Side-chain replacements in a minibinder against a bacterial XRE family transcriptional regulator

The starting design is a 76-residue minibinder whose three helices lie against a largely helical face of its target, a bacterial XRE family transcriptional regulator. All structures and outcomes here come from computation, and none from measurement.

Target sequence: MALLVALRLALYAFGMGRPMRALPVELADAPWPEVPSSDQFGEIARQFVLNVRDAMAGRSLRAVAADAGIGHVTLQRVLAGQAWPDLVTIARLEVGLDAALWPRHPVS

Starting design: MSEEEKKRKKQMQIGLQPILADLVKLLFEKNGVKPTIENYEKMEDEFFRLLFENPGLSAEELYEKMEEFAKKLPKQ

Binder helix 1 supplies most of the interface, reaching target F41, W84, L87 and W102. Helix 2 covers the target from L87 to V95, and helix 3 meets its N-terminal residues.

Trial 1 replaces Y with P at position 63, which appears to impair predicted binding. In helix 3, binder Y63 rests on target M1 and L4, whereas the proline touches L7, and binder F47 loses that leucine. Removing the ring probably costs nonpolar contact, and proline may also distort the helix.

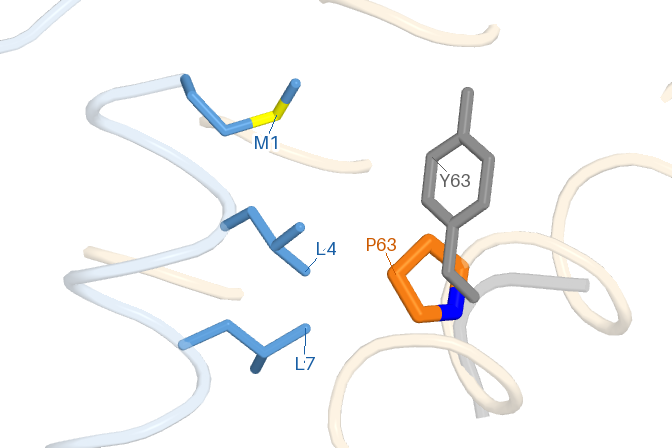
Y to P at position 63, with the old side chain gray, the new one orange, and target M1, L4 and L7 blue. Throughout, dashed lines are the polar contacts of just the one model drawn; the description keeps to bonds found in a majority of the models.

Trial 2, G to V at position 15 with Q to Y at position 17, greatly loosens modelled binding. The valine only grazes target A10. The tyrosine keeps the hydrogen bond to the target L87 backbone and adds contact with P85, while binder L16 shifts from target F14 to A10. The added bulk may displace helix 1, though neither replacement can be blamed alone.

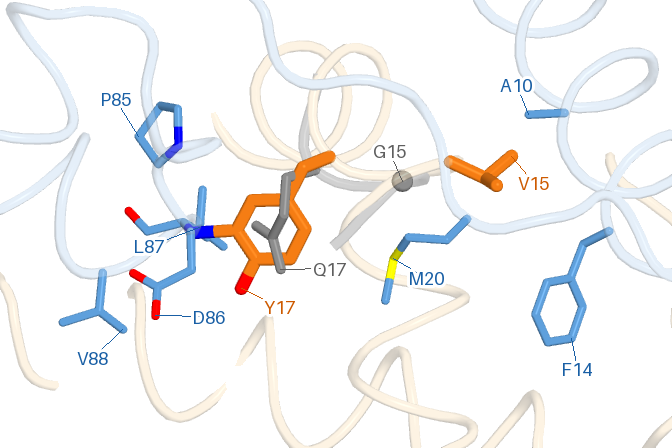
G to V at position 15 and Q to Y at position 17, near target A10, F14, P85, D86 and L87.

Trial 3 introduces L to W at position 23 and K to W at position 25, sharply lowering predicted affinity. Binder L23 normally touches target L3, and binder K25 forms a salt bridge with target E94 while lying along W102 and R104. Tryptophan cannot supply that charge, but the variant has no reliable pose, so its contacts are unknown.

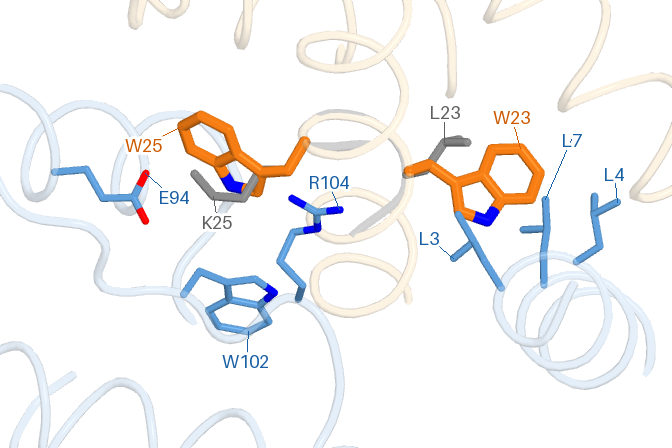
L to W at position 23 and K to W at position 25, overlaid on the earlier pose beside target L3, E94, W102 and R104.

In trial 4, the computed effect of L to E at position 16 with E to Q at position 41 is a reduction in binding. Binder residue 16 moves from target F14 to A10, bringing a charge to a nonpolar surface. Binder Q41 still touches target V88 but gives up the salt bridge with R92. Either change could be costly.

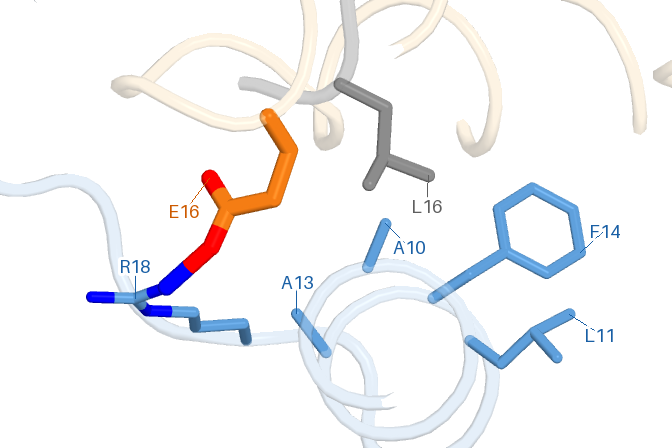
L to E at position 16, beside target A10, L11 and F14.

If you make G to N at position 15, as trial 5 does, predicted binding goes down. Where glycine only brushes target F14 and M20, asparagine forms hydrogen bonds with R21 in a target loop. These contacts look helpful and do not explain the decline. The starting sequence remains the working design.

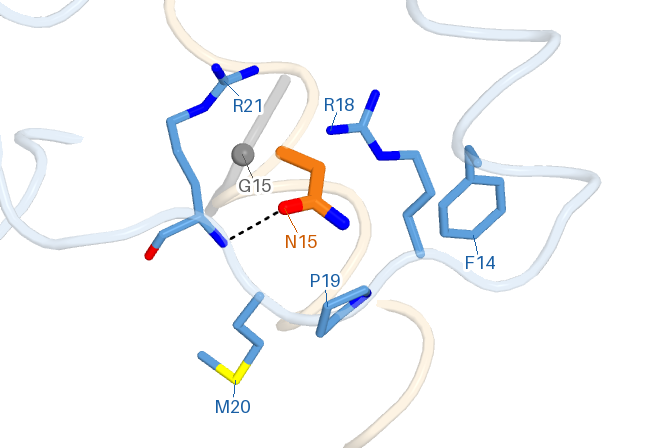
G to N at position 15, beside target F14, P19, M20 and R21.

Trial 6 pairs G to N at position 15 with D to N at position 22, and appears to improve predicted binding. Binder N15 now hydrogen bonds to the backbone of both target P19 and R21 and lies against M20. Binder N22 keeps the aspartate's hydrogen bond to target W102. Only position 22 differs from trial 5, so the neutral amide helps in this background, perhaps by letting helix 1 settle against the loop. It is not tested without N15. Both replacements enter the working design.

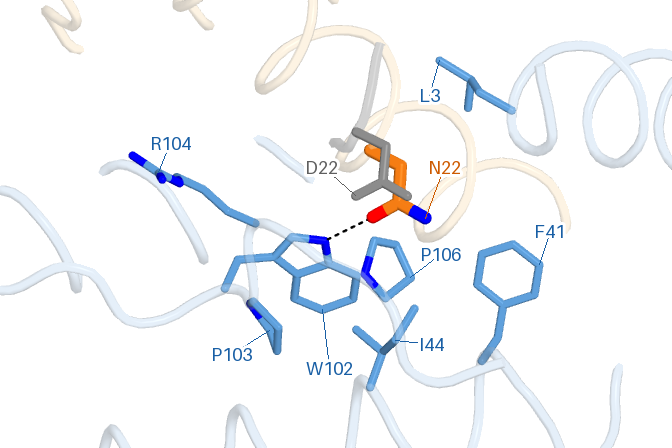
D to N at position 22, beside target L3, F41 and W102.

Engineered into the working design in trial 7, N to D at position 22 and E to K at position 60 loosen modelled binding markedly. The aspartate turns from target W102 to H105 and L3, and binder P18 also loses W102. In helix 3, the lysine forfeits the salt bridge with target R8 and finds no lasting partner. Both losses plausibly contribute.

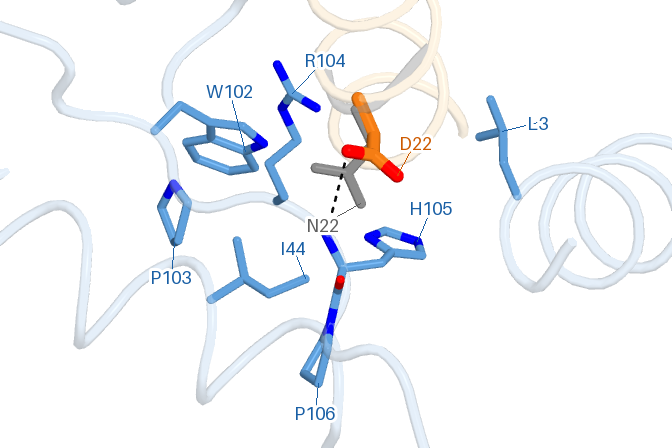
N to D at position 22, beside target L3, W102 and H105.

Introducing P to Y at position 18 and V to I at position 24 in trial 8 lowers expected affinity greatly. Binder P18 nestles among target F41, W84 and W102, and binder V24 touches target L87. The variant cannot be placed with confidence. Tyrosine may be too large for the aromatic pocket, although its effect is not isolated.

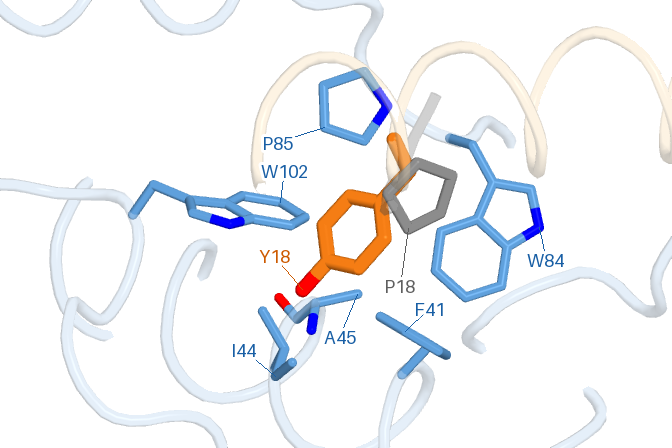
P to Y at position 18, overlaid on the earlier pose among target F41, W84 and W102.

In trial 9, the predicted effect of I to V at position 19 is about neutral. Both side chains reach target L7, A10 and F41, so this nonpolar patch seems to tolerate one carbon fewer. The working design keeps I19.

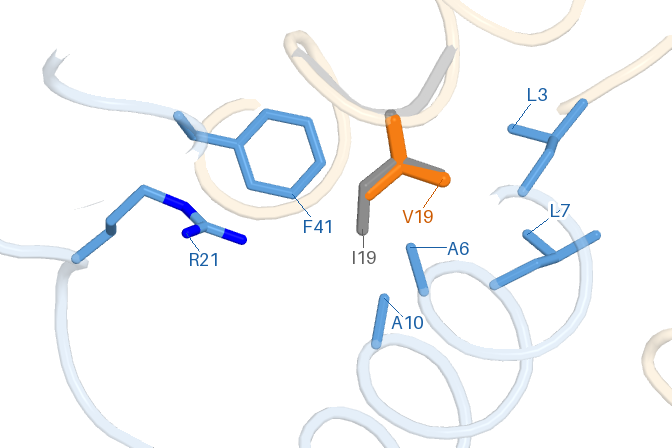
I to V at position 19, beside target L7, A10 and F41.

If you make E to I at position 29 and E to L at position 60, as in trial 10, computed binding goes far down. Binder I29 still touches target R104, and binder L60 merely skims target L4. The salt bridges to target R104 and R8 both disappear, suggesting that nonpolar contact is a poor substitute for pairing with these arginines.

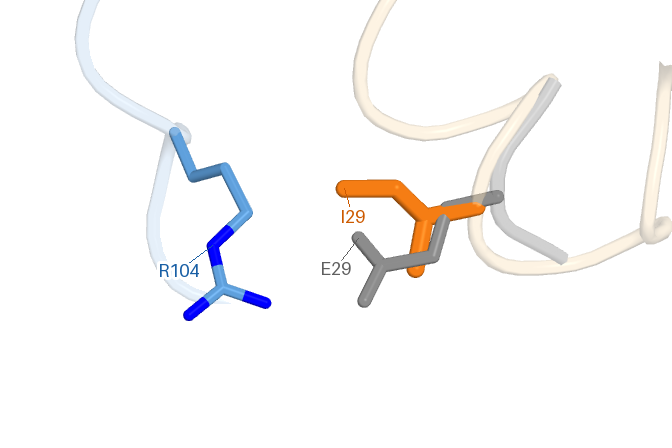
E to I at position 29, beside target R104.

Trial 11, N to L at position 15 with P to F at position 18, appears to impair predicted binding severely. The leucine gives up the hydrogen bonds to the target loop and sits against L9, A10 and F41. The phenylalanine keeps target W102 but trades F41 and W84 for I44, and binder N22 loses its bond to W102. Helix 1 seems to shift to accommodate the pair.

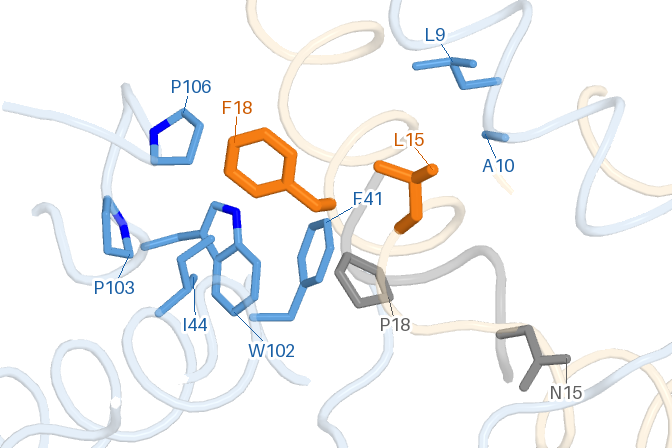
N to L at position 15 and P to F at position 18, among target L9, A10, F41, I44 and W102.

Trial 12 puts A to F at position 21 into the working design and greatly loosens modelled binding. Alanine touches only target W102, while phenylalanine also reaches I90, A91 and E94. However, binder P18, N22 and K25 all lose their hold on W102. The ring probably wedges its neighbours away from the tryptophan, at a cost its own contacts cannot repay.

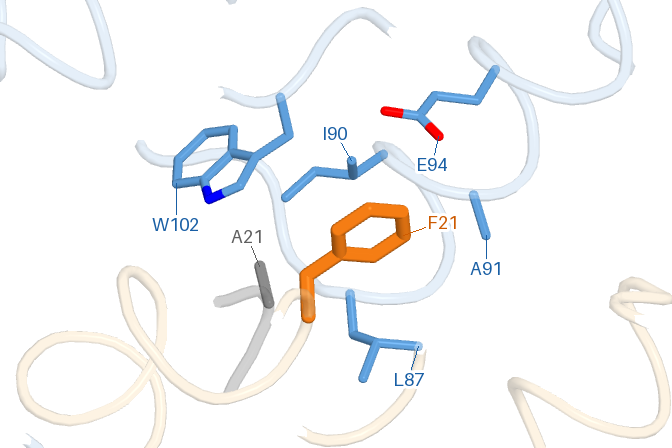
A to F at position 21, among target I90, A91, E94 and W102.

Introducing I to V at position 37 in trial 13 keeps predicted affinity about the same. From helix 2, either side chain meets target A91, R92 and V95, so the smaller branched residue apparently suffices. The working design retains I37.

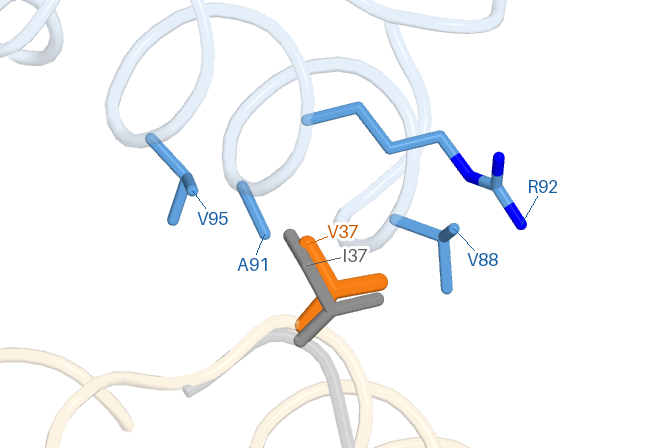
I to V at position 37, beside target A91, R92 and V95.

In trial 14, the computed effect of Q to L at position 17 is a reduction in binding. Leucine spreads onto target P85, I90 and W102 but cannot make glutamine's hydrogen bond to the L87 backbone. Binder P18 also loses target W84 and W102. The wider nonpolar contact seems not to offset these losses.

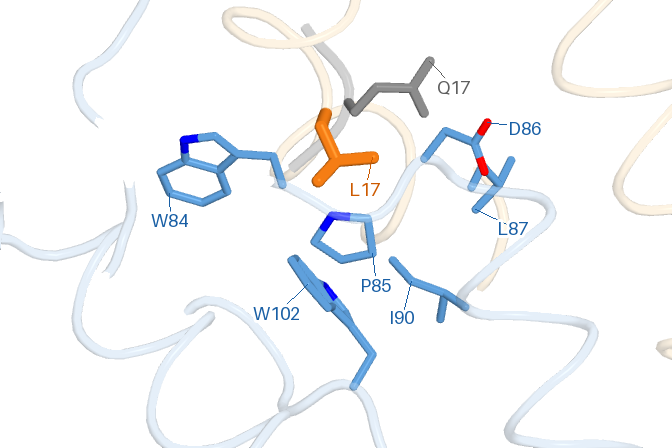
Q to L at position 17, among target P85, D86, L87, I90 and W102.

If you make P to F at position 35, as trial 15 does, expected binding drops steeply. Binder P35 lies in the loop before helix 2 and hardly reaches target V95, and the variant yields no dependable pose. Contacts do not explain the result, but proline may help shape the turn between the helices.

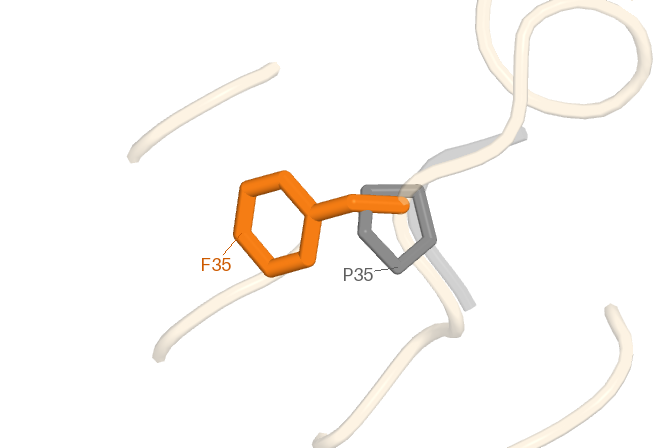
P to F at position 35, with no target residue near enough to draw.

Trial 16, Q to Y at position 13, appears to improve predicted binding. The glutamine in helix 1 has no consistent partner, whereas tyrosine lies against target D86 and hydrogen bonds to it, a role suited to its long, rigid, hydroxyl-tipped side chain. Binder I14 gains target M20, and target F14 now meets binder N15 instead of L51 and F52. The new bond probably helps anchor this end of the interface. Y13 joins the working design.

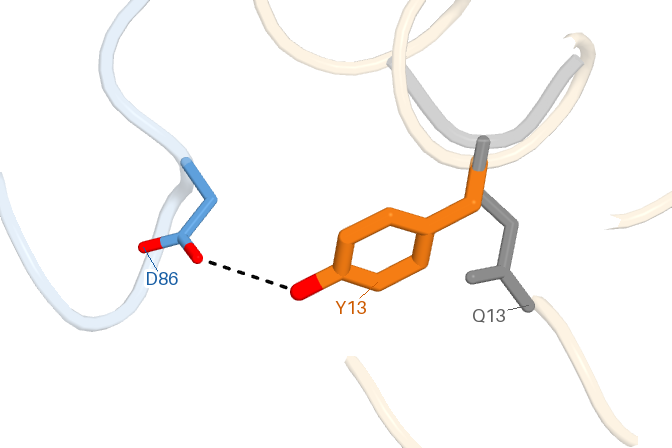
Q to Y at position 13, beside target D86.

Engineered into the working design in trial 17, Q to F at position 17 and N to D at position 22 loosen modelled binding greatly. Like leucine before it, phenylalanine gains nonpolar contacts but loses the bond to the target L87 backbone. The aspartate again leaves target W102 for H105. The bonds from binder Y13 to target D86 and binder N15 to target P19 also vanish, suggesting a disturbance along helix 1.

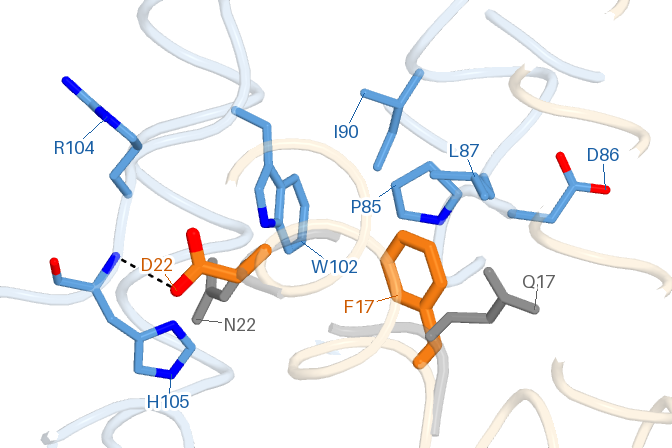
Q to F at position 17 and N to D at position 22, near target D86, L87, W102 and H105.

Introducing M to F at position 12 in trial 18 sharply lowers predicted affinity. Methionine only brushes target F14 and G15, and phenylalanine makes no stable contact. Binder Y13 loses its bond to target D86, and binder N15 loses target F14 and its bond to P19. The harm therefore seems indirect, through the seating of helix 1.

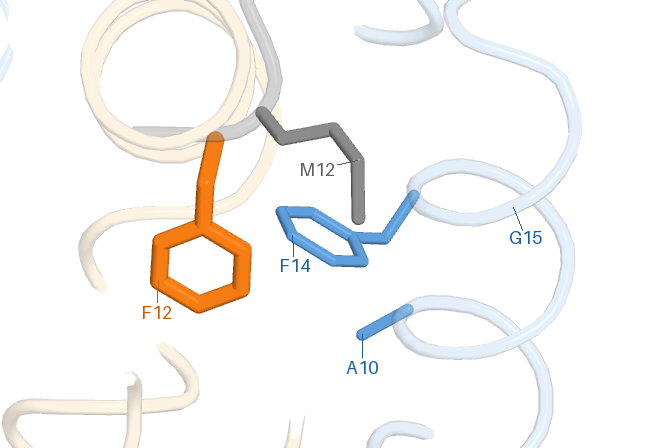
M to F at position 12, near target A10, F14 and G15.

The best design overall comes from trial 16 and is predicted to bind far better than the start. It carries Q to Y at position 13, G to N at position 15 and D to N at position 22.

Final design: MSEEEKKRKKQMYINLQPILANLVKLLFEKNGVKPTIENYEKMEDEFFRLLFENPGLSAEELYEKMEEFAKKLPKQ

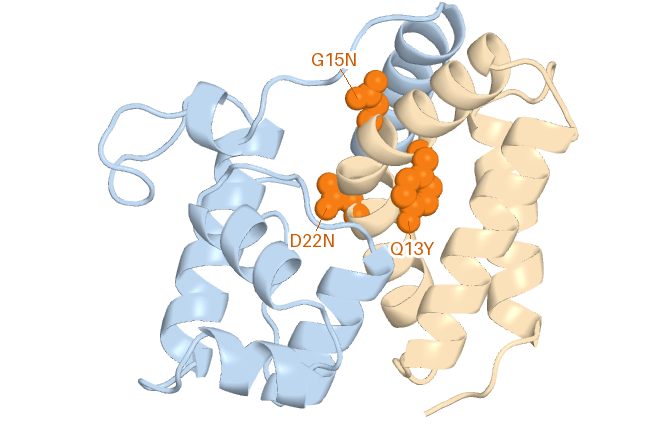
The final complex, with the target pale blue, the binder pale orange and the side chains that differ from the start as orange spheres.

The predictions favor a binder with neutral hydrogen-bonding side chains along helix 1: Y13 for target D86, Q17 for the target L87 backbone, and N15 for the target P19 and R21 backbone, accompanied by N22 for target W102. They favor compact P18 and A21 beside the target's aromatic residues, and accept isoleucine or valine at binder positions 19 and 37. The salt bridges from binder K25, E29, E41 and E60 to target E94, R104, R92 and R8, respectively, seem worth keeping, though each is changed only alongside another replacement. The changes to avoid are phenylalanine at binder position 12, 21 or 35, proline at 63, and nonpolar bulk that sacrifices a hydrogen bond or pushes neighbouring residues off target W102.